# Antibody substitutions against a bacterial cyclophilin-like domain

The target is a bacterial cyclophilin-like domain-containing protein: MIVTVNGHDLELELADNRSAQALVDLVGTEGLTLTMEDYGGFEKVGLLPQRLHADDEQITTGPGDVILYQGDKLAIYDGTNSWSFTRLGRITGVGEQELRQVLGPGDISATLRRSGTEG

The starting antibody Fv, with each chain numbered sequentially: VH: EVQLLESGGGVVQPGGSLRLSCAASGFTLSKYDMNWVRQAPGRGLEWVSAIIAIADDTYYADSVKGRFTISRDNSKNTLYLQMNSLRAEDTAVYYCAKYDRGGRNPGTPFGLHYWGQGTLVTVSS VL: DIVMTQSPLSLPVTPGEPASISCRSSQSLLASKGLNFVDWYLQKPGQSPQLLIYLGSNRASGVPDRFSGSGSGTDFTLKISRVEAEDVGVYYCMQLLQLPYTFGQGTRLEIK

Co-folded model of the target and the binder:
Amino acid sequence: MIVTVNGHDLELELADNRSAQALVDLVGTEGLTLTMEDYGGFEKVGLLPQRLHADDEQITTGPGDVILYQGDKLAIYDGTNSWSFTRLGRITGVGEQELRQVLGPGDISATLRRSGTEG
Amino acid sequence: EVQLLESGGGVVQPGGSLRLSCAASGFTLSKYDMNWVRQAPGRGLEWVSAIIAIADDTYYADSVKGRFTISRDNSKNTLYLQMNSLRAEDTAVYYCAKYDRGGRNPGTPFGLHYWGQGTLVTVSS
Amino acid sequence: DIVMTQSPLSLPVTPGEPASISCRSSQSLLASKGLNFVDWYLQKPGQSPQLLIYLGSNRASGVPDRFSGSGSGTDFTLKISRVEAEDVGVYYCMQLLQLPYTFGQGTRLEIK
Repeated sequence: MIVTVNGHDLELELADNRSAQALVDLVGTEGLTLTMEDYGGFEKVGLLPQRLHADDEQITTGPGDVILYQGDKLAIYDGTNSWSFTRLGRITGVGEQELRQVLGPGDISATLRRSGTEG
Repeated sequence: EVQLLESGGGVVQPGGSLRLSCAASGFTLSKYDMNWVRQAPGRGLEWVSAIIAIADDTYYADSVKGRFTISRDNSKNTLYLQMNSLRAEDTAVYYCAKYDRGGRNPGTPFGLHYWGQGTLVTVSS
Repeated sequence: DIVMTQSPLSLPVTPGEPASISCRSSQSLLASKGLNFVDWYLQKPGQSPQLLIYLGSNRASGVPDRFSGSGSGTDFTLKISRVEAEDVGVYYCMQLLQLPYTFGQGTRLEIK
């Protein structure tokens, strides 16, 4: 899955679970654009248009982690937390500093799309 | 330049009520998790309550659950602790604290980074 | 609830000498990413607590390098390599792994 933020395409490596599959299904072939608010300078959080399946557990997050909060919020981390979350995946292919620059200060618009089979 | 200033402490009888305020400056309070921590005279620190920035979810120590309510007023950049049905064991200095979780700004720590000066609540018959 | 136990509770120290404070948790604070969710705070006389060490071993900004944190899992140590008069106060460890957050009882460091 690809997440586009501030003109940068980021690879999202999905977890192998029902919730990550539900996110893929929600994104569909059309894609999904979210307004994501900055909270505390450590995470960006966007409300999903529908609730997804959640299997919450105590999770420690770090930069690049993508999680589902309370079934209806998608969060991208550039800091650390330990909380009850469902894991959706991890942003790969960029370092921690590059990720923080791409996410930047303040609120963002994130566009999620399925990784194409190059068709 | 982050500053937190508690107010509203005082002497109150058992069963009474009191509202504490924590005026924040140098940051947008609604974007951060905020906590109340108390310290009884001559005793250690005890976590009391937290409000989570996302969705304003609230959490309480068992000793205060059902009696205390944490809230915030974003237009005043102020955190509150409404304390009802006060007991002698609630006598303490109450601190508000800003919870940081690292992140994009270099040098941001993890934990209760900024504390107010505290406000004394005395519950006495 | 996670219980945090500090030792010693009172620590008289001669200036210039080292000091060591132990903190033990009733369950592991080592999380899945190798992070230990433990902080150390100093409360100087008449002051609010201040953050010294976060996530086991990281010094907060402005904290002198004579302070260091170590340990993992359930056993953590705060060390002061050379105690100065300004280091007097009560030191608290705190777990931040899960709610309710909990503190150790405190260690009072005094100059003898």

All structures here are computed, and every effect on binding is a call from a model of the interface, not a measurement.

## 1. Heavy L29F

Heavy L29F, in CDR-H1, is predicted to improve binding. Neither leucine nor phenylalanine makes a steady contact with the target, so the contacts do not explain the gain. The larger ring may help settle the loop, which reaches target Tyr39 and Gly40 through heavy Lys31. The substitution is kept, and this mutant becomes the best design so far.

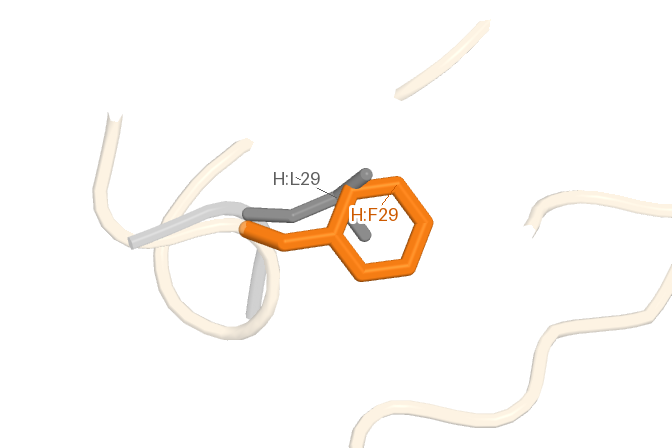
Heavy L29F, with the old side chain gray and the new one orange; target residues, blue in the close-ups, are too distant to appear here. Each close-up shows one of several predicted models, with close polar atoms joined by dashes; a bond that most other predictions lack is treated as absent in the text.

## 2. Light S32E and K33Y

Together, light S32E and K33Y in CDR-L1 are predicted to stabilize the complex. Light Ser32 only grazes target Thr60, whereas glutamate rests against it, hydrogen bonds to its backbone and forms a salt bridge with target Arg87.

Light Lys33 has a salt bridge with target Asp65, but also sits near the positive charges of target Arg87 and Arg90. Tyrosine hydrogen bonds to Asp65 and Arg90, retains the contact with target Thr61 and Gly62, and extends it to Thr60. The pair probably suits this arginine-bearing patch by removing a positive charge and adding a negative one, though the credit cannot be divided. Both substitutions are carried forward.

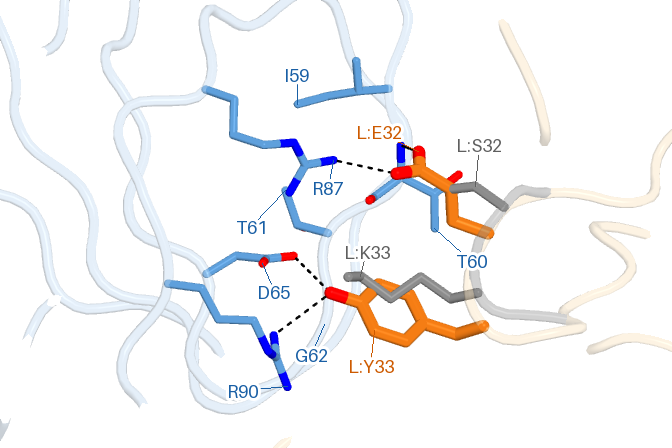
Light S32E and K33Y beside target Thr60, Thr61, Gly62, Asp65, Arg87 and Arg90.

## 3. Heavy I54V

The modelled interface improves with heavy I54V. This CDR-H2 position nestles among target Tyr39, Val45, Tyr69 and Lys73, all on strands, and valine touches the same residues as isoleucine. The contacts alone give no reason for the gain, but a side chain shorter by one carbon may fit this largely hydrophobic site more comfortably. Valine joins the best design so far.

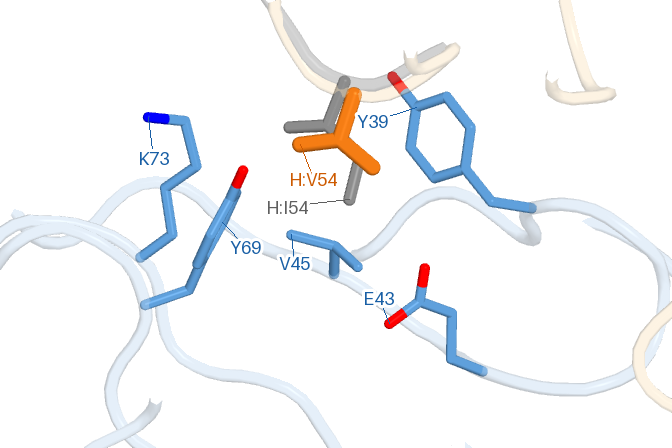
Heavy I54V among target Tyr39, Glu43, Val45, Tyr69 and Lys73.

## 4. Heavy R104G

Heavy R104G, in CDR-H3, is predicted to impair binding. The arginine forms salt bridges with target Asp38 and Asp78 and lies against target Gly41, Arg100, Gly104 and Pro105, although it also comes near the like charge of target Lys44. Glycine keeps only the backbone hydrogen bond to Gly41. That bond apparently cannot make up for a side chain that both fills the site and offers it polar groups. Arginine stays.

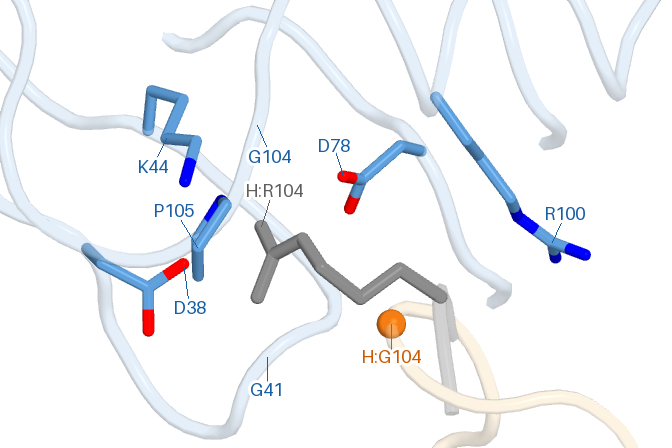
Heavy R104G with target Asp38, Gly41, Lys44, Asp78, Arg100, Gly104 and Pro105.

## 5. Heavy R104F

Heavy R104F is a predicted loss against the best design so far. Phenylalanine preserves the backbone bond to target Gly41 and the packing against target Arg100, Gly104 and Pro105, but the salt bridges disappear. Elsewhere, heavy Lys31 gains a hydrogen bond to the backbone of target Asp38. Bulk alone seems insufficient, perhaps because a wholly nonpolar ring offers nothing to the nearby aspartates. The substitution is dropped.

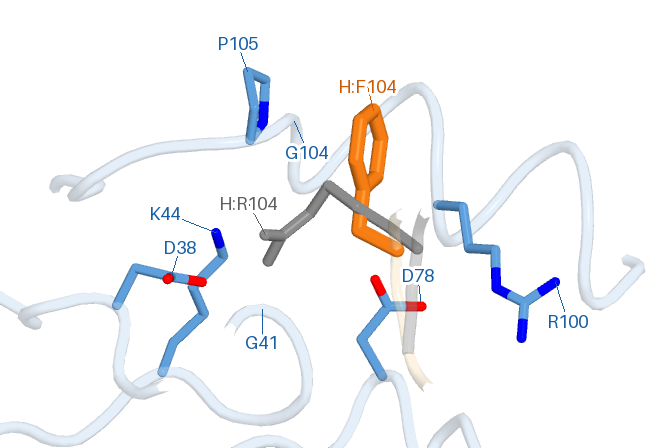
Heavy R104F near target Asp38, Asp78, Arg100, Gly104 and Pro105.

## 6. Heavy P106D and light F37W

Combining heavy P106D with light F37W leaves predicted binding about the same. Heavy position 106, in CDR-H3, has no lasting target contact as either proline or aspartate. In CDR-L1, light Phe37 sits against target Thr60, Thr80 and Ser82. Tryptophan does too, while also reaching target Asn81 and hydrogen bonding to Thr60.

Meanwhile, heavy Arg104 loses its salt bridge with target Asp38 and its backbone bond to target Gly41. It gains a hydrogen bond to the backbone of target Arg100, and heavy Lys31 gains one to the backbone of Asp38. These shifts may cancel out, and neither substitution is kept.

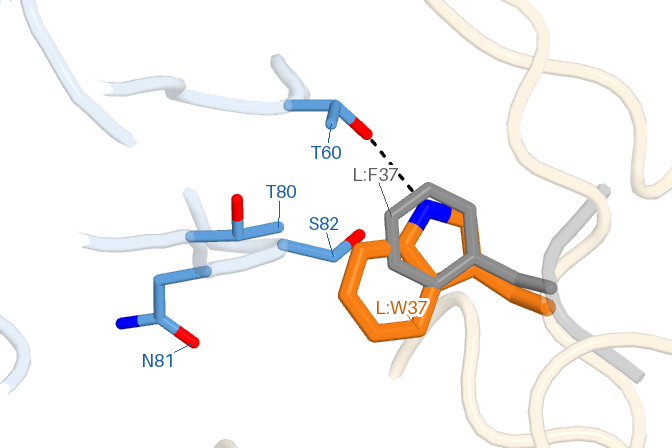
Light F37W with target Thr60, Thr80, Asn81 and Ser82.

## 7. Heavy Y59E and light Y33P

Heavy Y59E with light Y33P is predicted to destabilize the complex severely. At heavy position 59, in CDR-H2, glutamate still touches target Trp83, but replaces an aromatic partner for that ring with a charged one.

Proline at light position 33 gives up all of the tyrosine's contacts, including the hydrogen bonds to target Asp65 and Arg90. Neighboring light Glu32 also loses its packing against target Thr60 and now bonds to it through its own backbone, while light Gln98 picks up contact with target Gln58. Disruption of CDR-L1 is a plausible cause, but the heavy substitution could contribute too. Both are discarded.

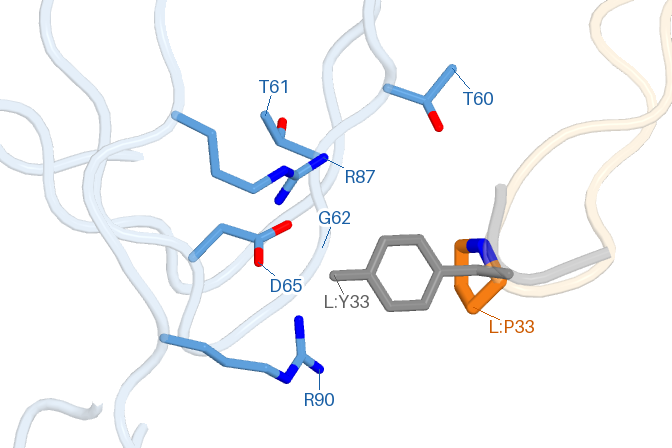
Light Y33P beside target Thr60, Thr61, Gly62, Asp65, Arg87 and Arg90.

## 8. Light F37W

On its own, light F37W is predicted to be harmless, with no clear benefit. Tryptophan again adds a hydrogen bond to target Thr60 and contact with target Asn81. Once more, heavy Lys31 gains a bond to the backbone of target Asp38 and heavy Arg104 loses its backbone bond to target Gly41, so those shifts do not require heavy P106D. The site seems to accept either aromatic ring, and phenylalanine remains.

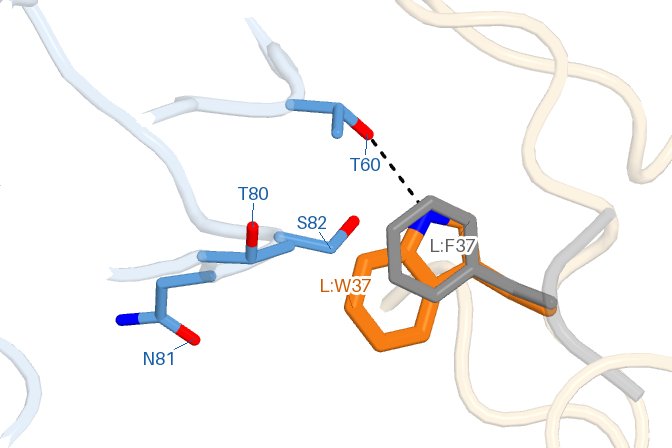
Light F37W, as a single substitution, against target Thr60, Thr80, Asn81 and Ser82.

## 9. Heavy G102F

The modelled interface is essentially unchanged by heavy G102F. Glycine at this CDR-H3 position just brushes target Gly40, Gly41 and Phe42. With phenylalanine, the backbone hydrogen bonds to that of target Thr80, but the ring finds no steady partner, and heavy Arg104 loses contact with target Pro105. The extra bulk appears to be tolerated without being used, and it is not carried forward.

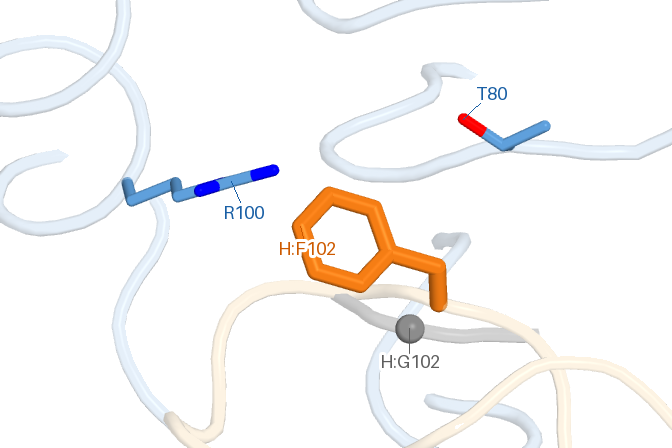
Heavy G102F with target Thr80 and Arg100.

## 10. Heavy V54L and light Y33N

The pairing of heavy V54L and light Y33N is predicted to be harmful. Leucine meets the same target residues as valine: Tyr39, Val45, Tyr69 and Lys73. The shorter asparagine, however, only skims target Thr60, Thr61 and Gly62 and lacks the tyrosine's hydrogen bonds to target Asp65 and Arg90. Light Glu32 loses its hold on Thr60 as well.

A new backbone bond between heavy Arg101 and target Thr80, and contact between light Phe37 and target Asn81, evidently do not compensate. The lost contacts point toward the light substitution, though leucine may also fit less well. Neither is adopted.

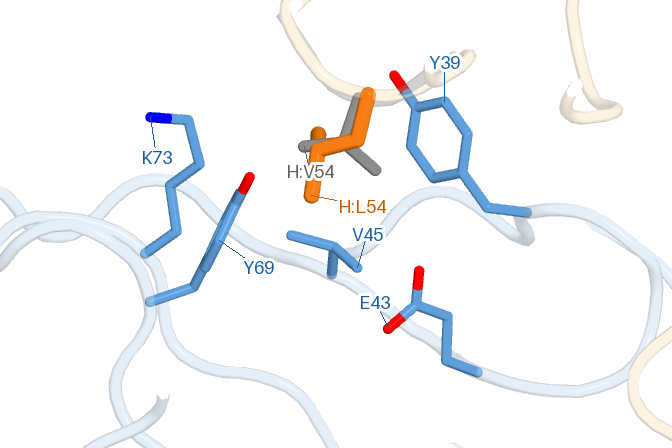
Heavy V54L among target Tyr39, Glu43, Val45, Tyr69 and Lys73.

## 11. Heavy A55G

Heavy A55G is predicted to be neutral. This CDR-H2 alanine makes only glancing contact with target Gln70 and Lys73, and glycine makes no steady contact at all. The methyl group probably contributes little, and the best design so far keeps its alanine.

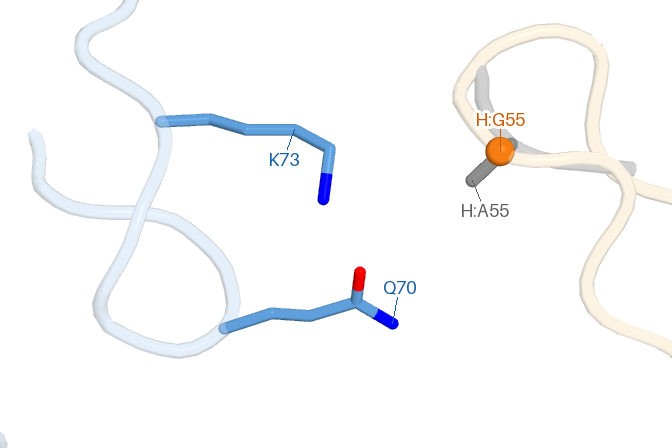
Heavy A55G near target Gln70 and Lys73.

## 12. Light L96N

Predicted binding hardly moves with light L96N, in CDR-L3. Leucine and asparagine both sit at the fringe of target Ser82, and heavy Phe110 gains contact with target Asn81 in the mutant. With so little direct contact, the target seems indifferent to this change in polarity. Leucine is retained.

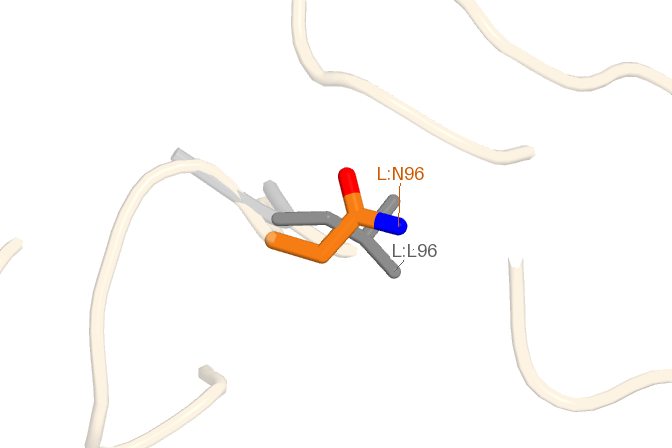
Light L96N, with no target residue near enough to be drawn.

## 13. Heavy R104Y

With heavy R104Y, the modelled interface holds about level with the best design so far. Tyrosine makes the same contacts as phenylalanine did, bonding to the backbone of target Gly41 and lying against target Arg100, Gly104 and Pro105, with no salt bridges. Nearby, heavy Arg101 gains packing and a backbone bond with target Thr80, and the backbone of heavy Gly103 bonds to target Arg100.

These additions may offset the lost salt bridges. The hydroxyl may also suit the polar surroundings better than a bare ring, although it shows no steady hydrogen bond. A positive charge thus looks dispensable here, but without a predicted gain, arginine stays.

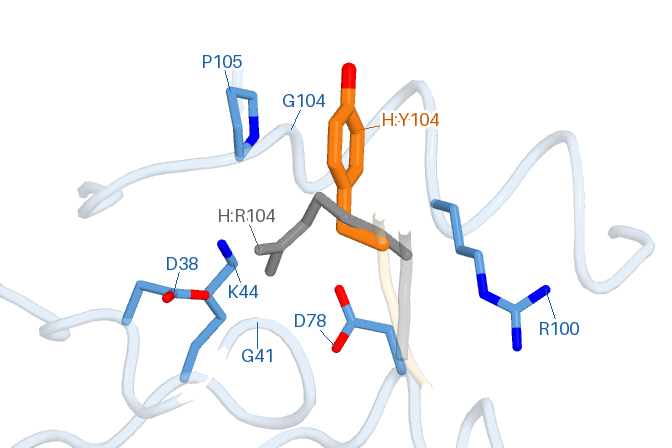
Heavy R104Y with target Asp38, Gly41, Asp78, Arg100, Gly104 and Pro105.

## 14. Heavy K31N

Heavy K31N, in CDR-H1, is predicted to destabilize the complex. In the best design so far, the lysine forms a salt bridge with target Glu37 and rests against target Tyr39. Asparagine loses both, while keeping the backbone bond to target Gly40 and adding a hydrogen bond to the backbone of target Asp38. This acidic stretch of strand likely prefers lysine's reach and charge, and the substitution is set aside.

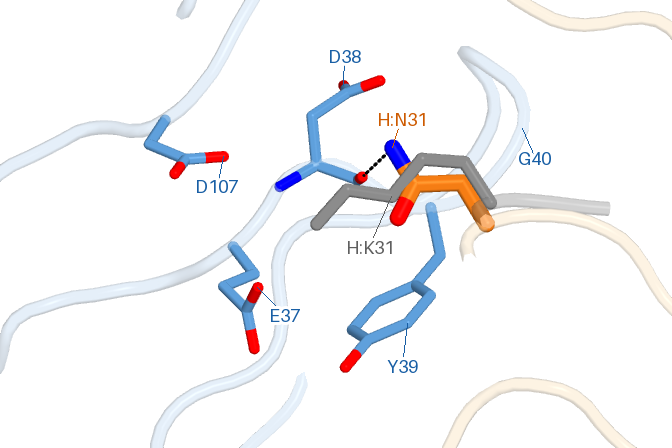
Heavy K31N beside target Glu37, Asp38, Tyr39, Gly40 and Asp107.

## 15. Heavy F110P

The modelled interface deteriorates sharply with heavy F110P. This CDR-H3 phenylalanine leans on target Thr80, while proline makes no steady target contact. Heavy Lys31 gains a bond to the backbone of target Asp38, to little apparent effect. The lost contact seems too modest to explain so large a drop, so the ring may also support the loop, or proline may distort its backbone. Phenylalanine is kept.

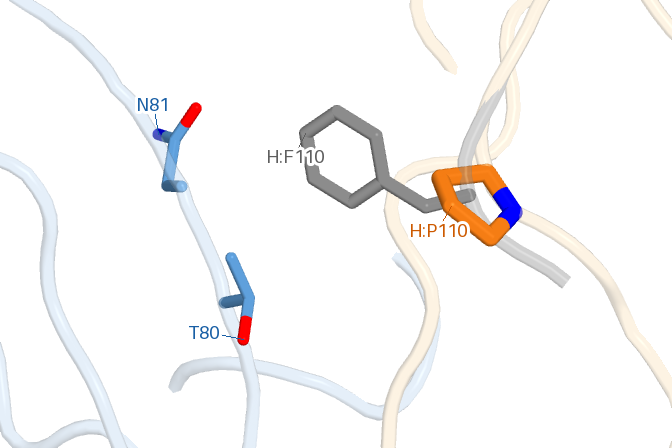
Heavy F110P with target Thr80 and Asn81.

## The final design

The best design overall is mutant 3, which carries heavy L29F and I54V with light S32E and K33Y. It is predicted to bind far better than the starting antibody, and its interface is modelled with confidence.

Its sequence is: VH: EVQLLESGGGVVQPGGSLRLSCAASGFTFSKYDMNWVRQAPGRGLEWVSAIIAVADDTYYADSVKGRFTISRDNSKNTLYLQMNSLRAEDTAVYYCAKYDRGGRNPGTPFGLHYWGQGTLVTVSS VL: DIVMTQSPLSLPVTPGEPASISCRSSQSLLAEYGLNFVDWYLQKPGQSPQLLIYLGSNRASGVPDRFSGSGSGTDFTLKISRVEAEDVGVYYCMQLLQLPYTFGQGTRLEIK

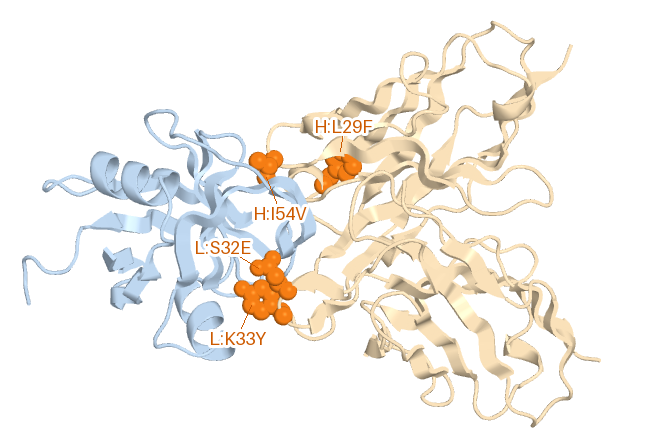
The final complex, with the target pale blue, the binder pale orange and the side chains that differ from the start as orange spheres.

## What this target wants

On the heavy chain, the predictions favor a long, positive side chain at position 31 for target Glu37 and Tyr39, and a compact valine at 54 for the site around target Val45 and Tyr69. Position 104 does best with a large side chain that has a polar end, either arginine or tyrosine. Phenylalanine is favored at 110, against target Thr80, and at 29, away from the target.

On the light chain, they favor Glu32 and Tyr33 together, facing target Thr60, Asp65, Arg87 and Arg90, and accept either phenylalanine or tryptophan at 37.

Other modelled contacts were never varied alone. Heavy Ile52, heavy Tyr59 and light Leu99 cover target Trp83, while heavy Asp57 hydrogen bonds to target Tyr69 and Gln70, heavy Arg101 to target Asn81, and the backbone of light Leu97 to target Gln58 and Ser82.

The predictions argue against glycine or phenylalanine at heavy 104, asparagine at heavy 31 and especially proline at heavy 110. Replacing light Tyr33 with proline or asparagine also looks risky, though each came with a second substitution. The changes tried at heavy 55, 102 and 106 and light 96 make little predicted difference.